Researcher: Which surface of the target does this nanobody cover? The target is 1-(5-phosphoribosyl)-5-((5-phosphoribosylamino)methylideneamino)imidazole-4-carboxamide isomerase from Gammaproteobacteria, possibly just one domain of it.

Target sequence: MTLPEKLNIHKRSSELELVYPNNYSVRLSAEYLRVFSPSAEVQGHAQGKDILQYGKRNVQFLDIEPQGNYAIKINFSDGHDTGIYSWDYLYELATEYEKNWANYLERLSREKKSRTPLFIDAVTD

Starting nanobody: QLQLVESGGGLVQAGGSMRLSCAASRNIFLYTMGWHRQAPGKQRELVAKIFLASTGYADSVKGRFTISRDNTKNTVYLQMNSLKVEDTAVYYCAADQGDDEWDYWGQGTQVTVSS

Predicted starting complex, target first:
Amino acid sequence: MTLPEKLNIHKRSSELELVYPNNYSVRLSAEYLRVFSPSAEVQGHAQGKDILQYGKRNVQFLDIEPQGNYAIKINFSDGHDTGIYSWDYLYELATEYEKNWANYLERLSREKKSRTPLFIDAVTD
Amino acid sequence: QLQLVESGGGLVQAGGSMRLSCAASRNIFLYTMGWHRQAPGKQRELVAKIFLASTGYADSVKGRFTISRDNTKNTVYLQMNSLKVEDTAVYYCAADQGDDEWDYWGQGTQVTVSS
């Protein structure tokens, strides 16, 4: 189990900073953590059938709570509160950031989706 | 509004041992907890810190002091062994809530090491 030496929460930028041994440090945005949430709502129930998350550019942390001694639970501003991030999964997200993010952006383009939330005009009844 | 209360200080002879406790009013699992001390006429200095399984110590106390925590009691400890007169100080418990600053402080507990 790969544990960080320090965990910093940057409220203004909505980033989680993980500091590991050997001067390895990474900042993970709330957006990144949201779109790679380990919850079944995101990962789906079949291998390779994860559900593309989009429109999450402005998502922020509402709360970050311990989950036993093995994980954290993150509550997001869009109402997503089912993601339980193990320390090992956080390490994976940190070390695979460049690959995961590049693949995510490519998938967004391919499926004609955007990081930007859609504005819904007021209903005119 | 985390509250921190130190206890366990007092008078001890050089070469002796003492254990300080810091009781927290809320869950501190994701905080970096630290012990600081301030001797008369000196600046406050970080003595020991703990986050999860990671600990750090000032060079002046390595091998003599041990920081630990009990998550079920929201309590942090400083075990001080082989005490020296130079360890005489007010000892403060502090917490960093994840912004690289010591955000919360206790009132301090006096440790006096006599020769």
């Amino acid at each position: 189990m790969t544990l960080p030496e320090k965990l910093n929460i940057h409220k203004r930028s909505s980033e989680l900073e993980l500091v590991y041994p050997n001067n390895y440090s990474v900042r993970l945005s709330a957006e990144y953590l949201r779109v790679f949430s380990p919850s079944a709502e995101v990962q789906g129930h079949a291998q390779g059938k994860d559900i593309l998350q989009y429109g999450k550019r402005n998502v922020q942390f509402l709360d970050i709570e311990p989950q036993g001694n093995y994980a954290i639970k993150i509550n997001f501003s869009d109402g997503h509160d089912t993601g339980i991030y193990s320390w090992d999964y956080l390490y994976e997200l940190a070390t695979e950031y460049e690959k995961n993010w590049a693949n995510y952006l490519e998938r967004l383009s391919r499926e004609k989706k955007s990081r930007t939330p859609l504005f819904i005009d007021a209903v005119t009844d | 509004q985390l509250q921190l209360v130190e206890s366990g200080g007092g008078l001890v002879q050089a070469g002796g041992s003492m254990r300080l406790s810091c009781a927290a009013s809320r869950n501190i699992f994701l905080y970096t907890m630290g012990w600081h001390r301030q001797a008369p006429g000196k600046q406050r200095e970080l003595v020991a810190k703990i986050f999860l399984a990671s600990t750090g110590y000032a060079d002046s106390v390595k091998g003599r002091f041990t920081i630990s925590r009990d998550n079920t009691k929201n309590t942090v400890y400083l075990q001080m062994n082989s005490l020296k007169v130079e360890d005489t100080a007010v000892y403060y418990c502090a917490a960093d809530q994840g912004d690289d600053e010591w955000d919360y402080w206790g009132q301090g507990t006096q440790v006096t090491v006599s020769s």

Modeller: It covers a patch of strands and loops, running from the target's Leu3 to Arg12 and from Ile64 to Ile72, together with Trp87 on a helix. The binder meets it with its three variable loops, CDR1, CDR2 and CDR3. Numbering is sequential along each chain and follows no antibody scheme. All structures and binding changes here come from computational prediction, and none is measured.

Researcher: Would the binder's p.Phe29Ile variant be a stronger or a weaker candidate for binding?

Modeller: Stronger, the prediction suggests. In CDR1, Phe29 rests against the target's Pro66, Asn69 and Trp87, whereas isoleucine touches only Pro66. Losing contacts doesn't explain a gain, though a smaller aliphatic side chain may fit more easily than the ring. This variant becomes the parent sequence, the best so far and the basis for further swaps.

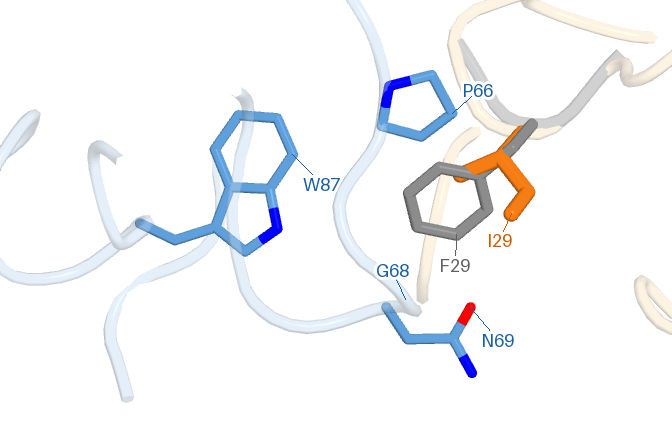
The p.Phe29Ile swap, with the old side chain gray, the new one orange, and the target's Pro66, Asn69 and Trp87 blue. Dashes in these pictures mark polar contacts in a single prediction; the text counts only contacts that most of the models share.

Researcher: Assume p.Ile29Leu is introduced. Is binding predicted to drop?

Modeller: No, it's predicted to rise. Leucine keeps the contact with the target's Pro66 and reaches Asn69, while the binder's Asn27 now also settles against Pro66. Leucine is the same size as isoleucine but branches farther from the backbone, which may suit this surface better. Leu29 joins the parent sequence.

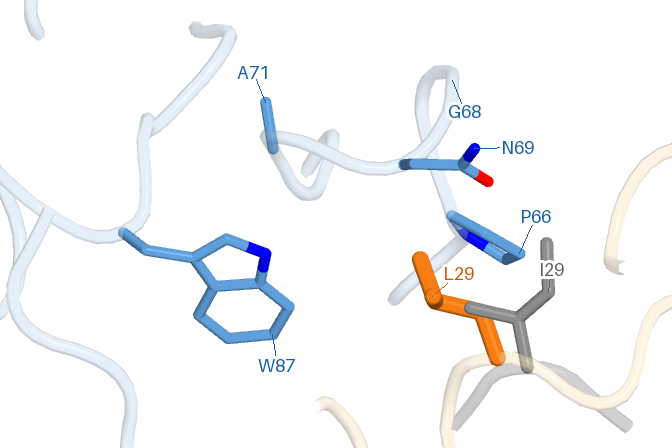
The p.Ile29Leu swap beside the target's Pro66, Asn69 and Trp87.

Researcher: Does p.Leu52Ile leave the predicted affinity intact?

Modeller: No, it drops sharply in the prediction. Leu52, in CDR2, lies against the target's Leu3, Pro4 and Trp87, and with isoleucine the binder cannot be placed reliably. Both side chains are hydrophobic, so I infer that this patch depends on leucine's shape. Leu52 stays.

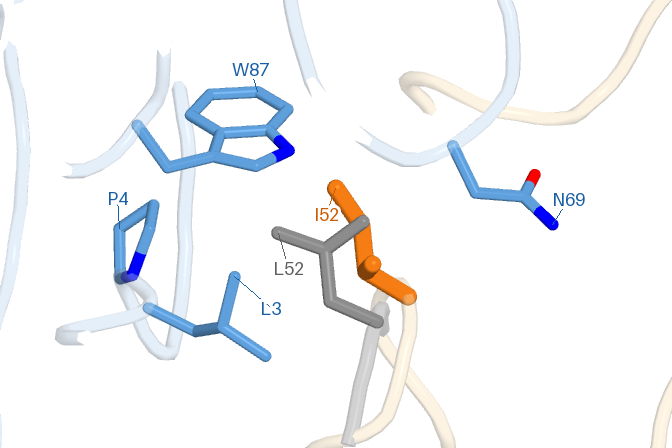
The p.Leu52Ile swap near the target's Leu3, Pro4 and Trp87.

Researcher: Explain whether p.Asn27Leu gains or loses affinity compared with the parent sequence.

Modeller: It loses a great deal of predicted affinity. Asn27, in CDR1, leans on the target's Pro66, but the leucine variant yields no dependable arrangement, so there are no new contacts to explain the loss. The swap is set aside.

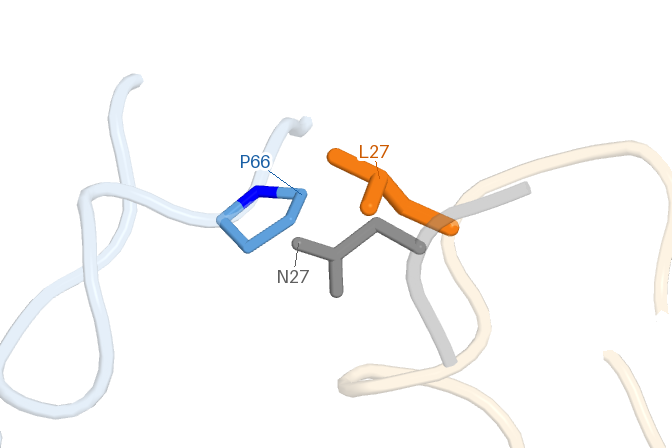
The p.Asn27Leu swap next to the target's Pro66.

Researcher: If we swap in p.Asn27Met, does the binder hold onto the target any differently?

Modeller: Yes, its modelled hold is much weaker. Methionine touches the target's Pro66 as asparagine does, but the binder's Leu29 loses contact with the target's Asn69. Position 27 may therefore influence how the rest of CDR1 sits. The parent sequence keeps Asn27.

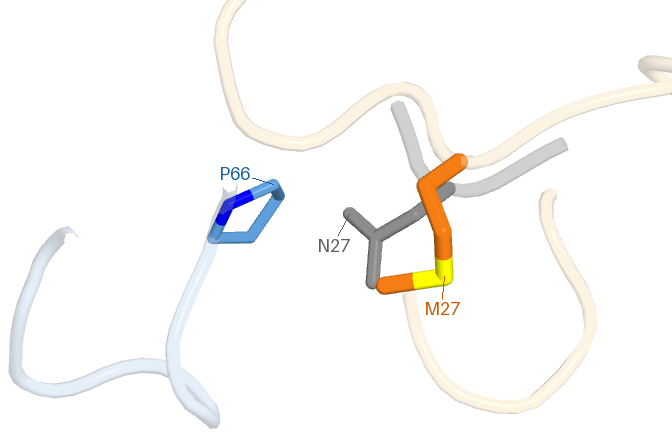
The p.Asn27Met swap with the target's Pro66.

Researcher: Would p.Leu30Ile together with p.Phe51Gly make a stronger or a weaker candidate?

Modeller: Far weaker, by prediction. Leu30, in CDR1, nestles among the target's Ile64, Glu65, Pro66, Ile72 and Trp87, and Phe51, in CDR2, covers the target's Pro4 through Leu7. The variant has no trustworthy bound position. One swap reshapes a well-surrounded side chain and the other removes an aromatic ring, so either or both could be responsible. Neither is kept.

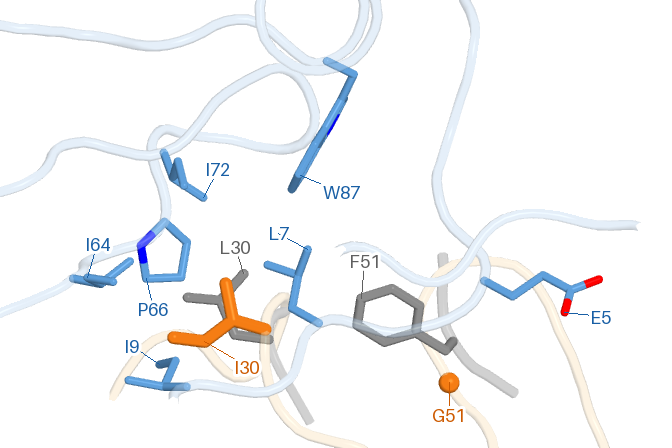
The p.Leu30Ile and p.Phe51Gly swaps with the target's Glu5, Leu7, Ile64, Pro66, Ile72 and Trp87.

Researcher: Suppose p.Gln97Arg is introduced. Is binding expected to fall?

Modeller: No, it's predicted to stay about level. Gln97, in CDR3, only grazes the target's Leu7 and Asn8, and arginine brushes those and Ile9 just as lightly. With so little contact, one long polar side chain can apparently stand in for another. The parent sequence retains glutamine.

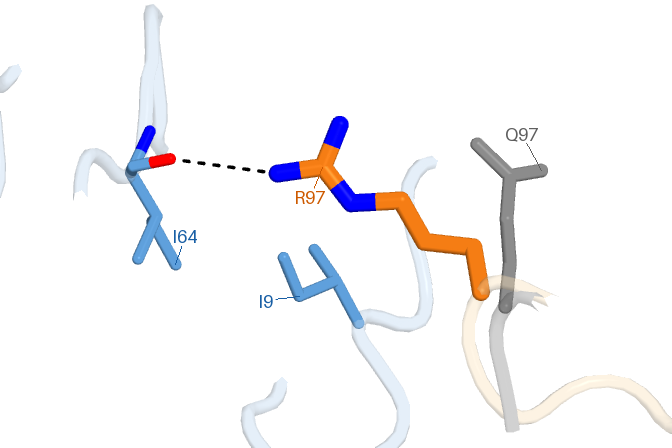
The p.Gln97Arg swap near the target's Ile9 and Ile64.

Researcher: Does affinity remain intact with p.Leu30Val?

Modeller: No, computed affinity falls steeply. The shorter valine touches the target's Leu7 and Pro66, giving up Ile64, Glu65, Ile72 and Trp87, so it probably underfills leucine's largely hydrophobic pocket. Elsewhere the binder's Leu29 reaches the target's Trp87, its Asp96 gains a salt bridge to the target's Lys6, and its Gln97 gains a backbone hydrogen bond to the target's Ile9. These apparently don't compensate, and Leu30 stays.

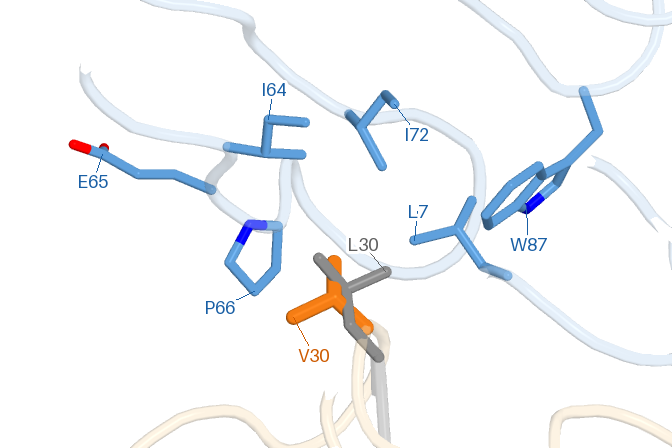
The p.Leu30Val swap among the target's Leu7, Ile64, Pro66, Ile72 and Trp87.

Researcher: Does the p.Asn27Val variant gain or lose affinity against the parent sequence?

Modeller: It is predicted to lose affinity. Valine preserves the contact with the target's Pro66, but the binder's Leu30 no longer meets the target's Glu65. Leucine, methionine and valine all lack asparagine's polar amide, which may help shape the loop or suit a partly exposed position. Asn27 remains.

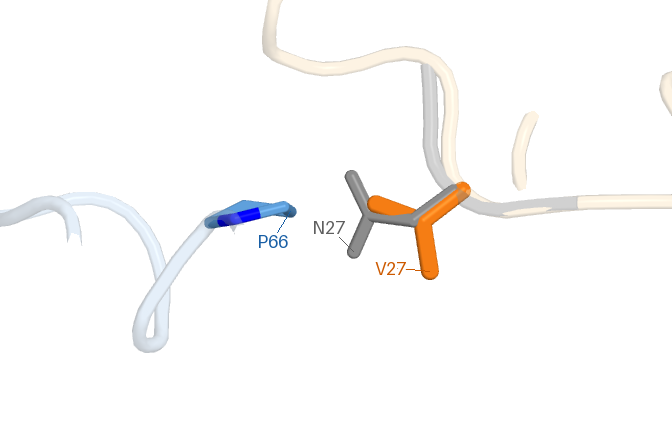
The p.Asn27Val swap beside the target's Pro66.

Researcher: With p.Gln97Leu swapped in, does the binder hold on any differently?

Modeller: Yes, its predicted hold weakens. Where glutamine skims the target's Leu7 and Asn8, leucine presses against Ile9, and the binder's Asp96 gains a salt bridge with the target's Lys6. Those contacts don't account for the decline. Since arginine is tolerated, the position may prefer a polar side chain. Gln97 is retained.

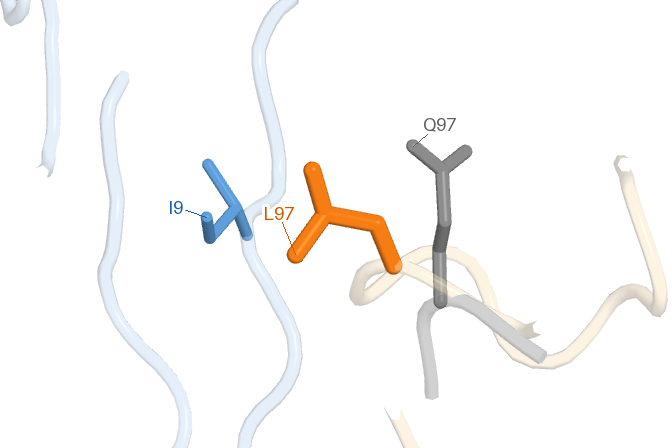
The p.Gln97Leu swap next to the target's Ile9.

Researcher: Would p.Leu29Asn be a stronger or a weaker candidate?

Modeller: Much weaker, according to the prediction. Leu29 lies against the target's Pro66 and Asn69, and with asparagine no convincing complex emerges. An amide is costly to take out of water and probably makes a poor partner for the proline ring. Leu29 stays.

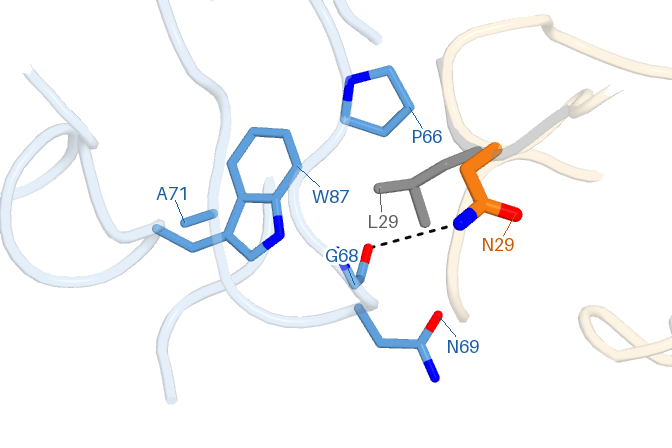
The p.Leu29Asn swap near the target's Pro66, Asn69 and Trp87.

Researcher: Assume p.Leu30Tyr and p.Gly98Met are introduced together. Is binding predicted to drop?

Modeller: Yes, it's predicted to drop a long way. Leu30 occupies the pocket around the target's Ile64, Ile72 and Trp87, while Gly98, in CDR3, only brushes the target's Lys6, Leu7 and Asn8. Both swaps add bulk, but the variant's placement is uncertain, and this pair alone can't separate their effects. Neither is carried forward.

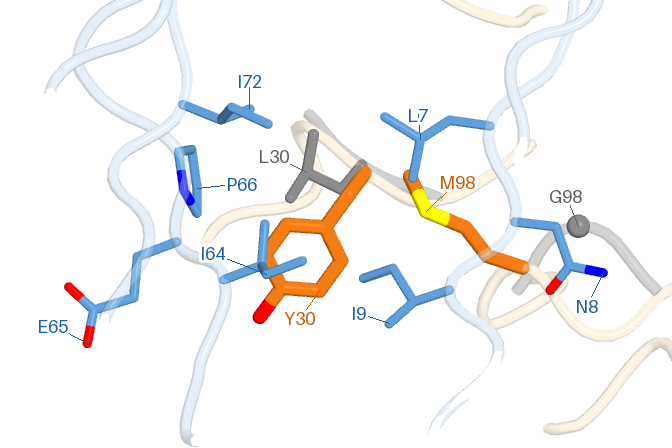
The p.Leu30Tyr and p.Gly98Met swaps laid onto the parent's pose, with the target's Leu7, Asn8, Ile64, Pro66 and Ile72.

Researcher: Does p.Leu30Tyr alone leave affinity intact?

Modeller: No, modelled affinity drops heavily. Leucine's fit in the pocket again gives way to an unreliable placement, perhaps because tyrosine's ring and hydroxyl cannot be accommodated. This swap is enough for a large loss by itself, which leaves the effect of p.Gly98Met unknown. The parent sequence is unchanged.

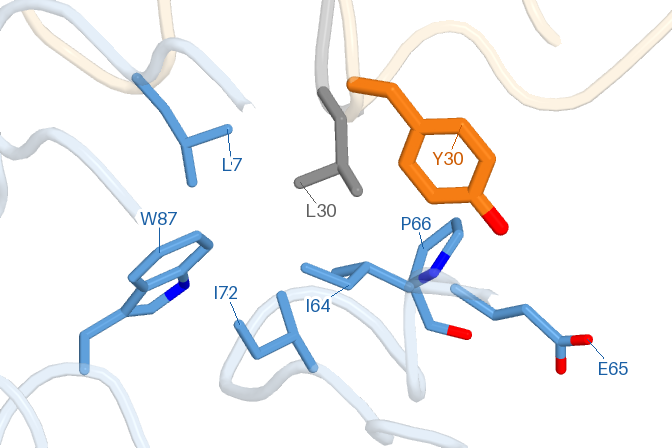
The p.Leu30Tyr swap laid onto the parent's pose, among the target's Ile64, Pro66, Ile72 and Trp87.

Researcher: Explain whether p.Leu30Asn gains or loses affinity relative to the parent sequence.

Modeller: It loses much of its predicted affinity, and no bound arrangement is dependable. Asparagine branches where leucine does, but would bring a polar group up to the target's Ile64, Ile72 and Trp87. I infer that the pocket needs hydrophobic character as well as fit. Leu30 is kept.

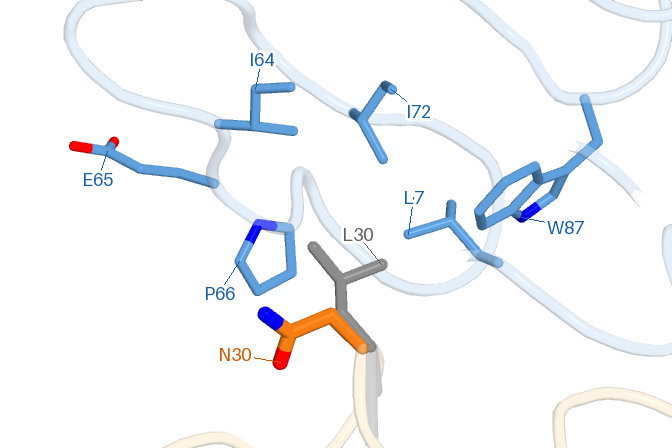
The p.Leu30Asn swap overlaid on the parent's pose, with the target's Ile64, Pro66, Ile72 and Trp87.

Researcher: If we swap in both p.Ala53Glu and p.Asp100Glu, does the binder's hold change?

Modeller: Yes, it's predicted to hold on better. In CDR2, Ala53 hardly reaches the target's Leu3, whereas glutamate lies against it, plausibly through the carbon stretch of its longer side chain. In CDR3, Asp100 forms a salt bridge with the target's Lys6, but Glu100 has no lasting target contact. The swaps arrive together, so neither can take the credit alone. Both enter the parent sequence.

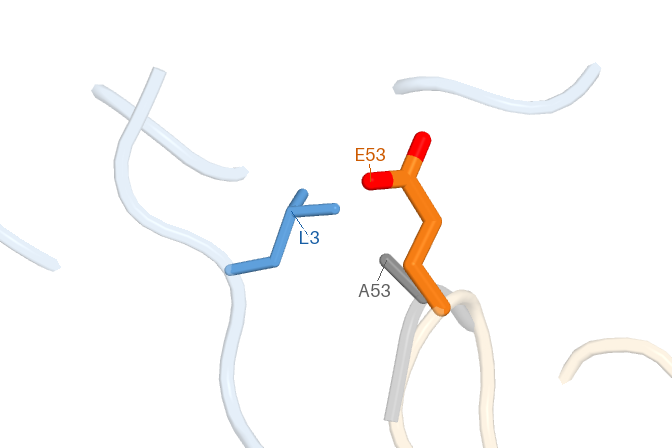
The p.Ala53Glu swap beside the target's Leu3.

Researcher: On this parent sequence, would p.Leu30Val be a stronger or a weaker candidate?

Modeller: Far weaker, the prediction indicates. Of leucine's partners on the target, valine keeps only Pro66, losing Ile64, Glu65, Ile72 and Trp87. The binder's Leu29 again picks up the target's Trp87, seemingly without making up the difference. Leu30 stays.

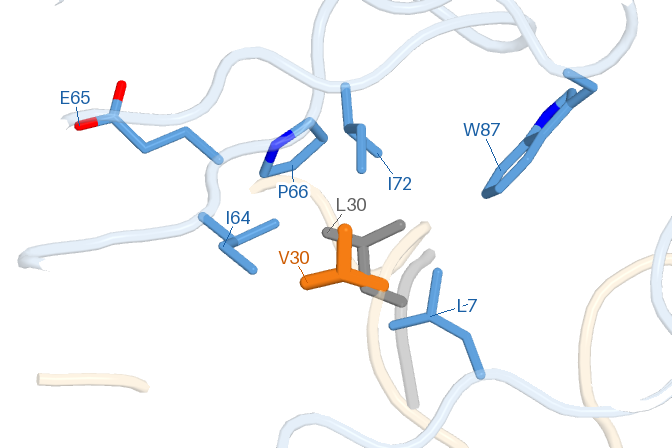
The p.Leu30Val swap with the target's Ile64, Glu65, Pro66, Ile72 and Trp87.

Researcher: Which variant ranks highest overall?

Modeller: The one carrying p.Phe29Leu, p.Ala53Glu and p.Asp100Glu relative to the start. Its predicted binding is far better than the starting design's, although confidence in the modelled interface is only moderate.

Its sequence: QLQLVESGGGLVQAGGSMRLSCAASRNILLYTMGWHRQAPGKQRELVAKIFLESTGYADSVKGRFTISRDNTKNTVYLQMNSLKVEDTAVYYCAADQGDEEWDYWGQGTQVTVSS

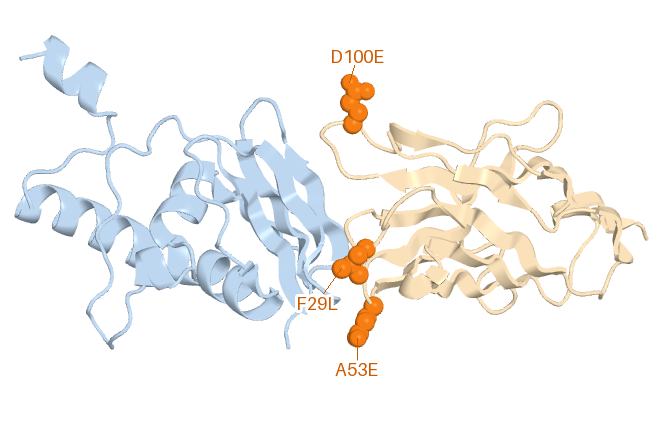
The whole final complex, with the target pale blue, the binder pale orange, and side chains that differ from the start as orange spheres.

Researcher: What does this target want from a binder?

Modeller: The predictions favor hydrophobic side chains of a particular shape. In CDR1, that means Leu30 in the pocket formed by the target's Ile64, Glu65, Pro66, Ile72 and Trp87, and the binder's Leu29 against the target's Pro66 and Asn69, with the binder's polar Asn27 alongside. In CDR2, it means Leu52 against the target's Leu3, Pro4 and Trp87. The binder's Phe51, Glu53 and Ser54 cover the target's Leu3 through Leu7, though no variant isolates their contributions.

CDR3 supplies the polar contacts in the final model: Asp96 forms a salt bridge with the target's Lys6, Gln97 pairs backbone to backbone with the target's Ile9, and Asp99 hydrogen bonds to the target's His10. Of these binder positions only 97 is varied, and it favors glutamine or arginine over leucine.

The predictions argue against hydrophobic replacements at binder position 27, an aromatic ring or polar amide at 29, a shorter, bulkier or polar side chain at 30, and isoleucine in place of leucine at 29 or 52. Even a conservative swap can cost much predicted affinity on this surface, and added contacts do not always bring a gain.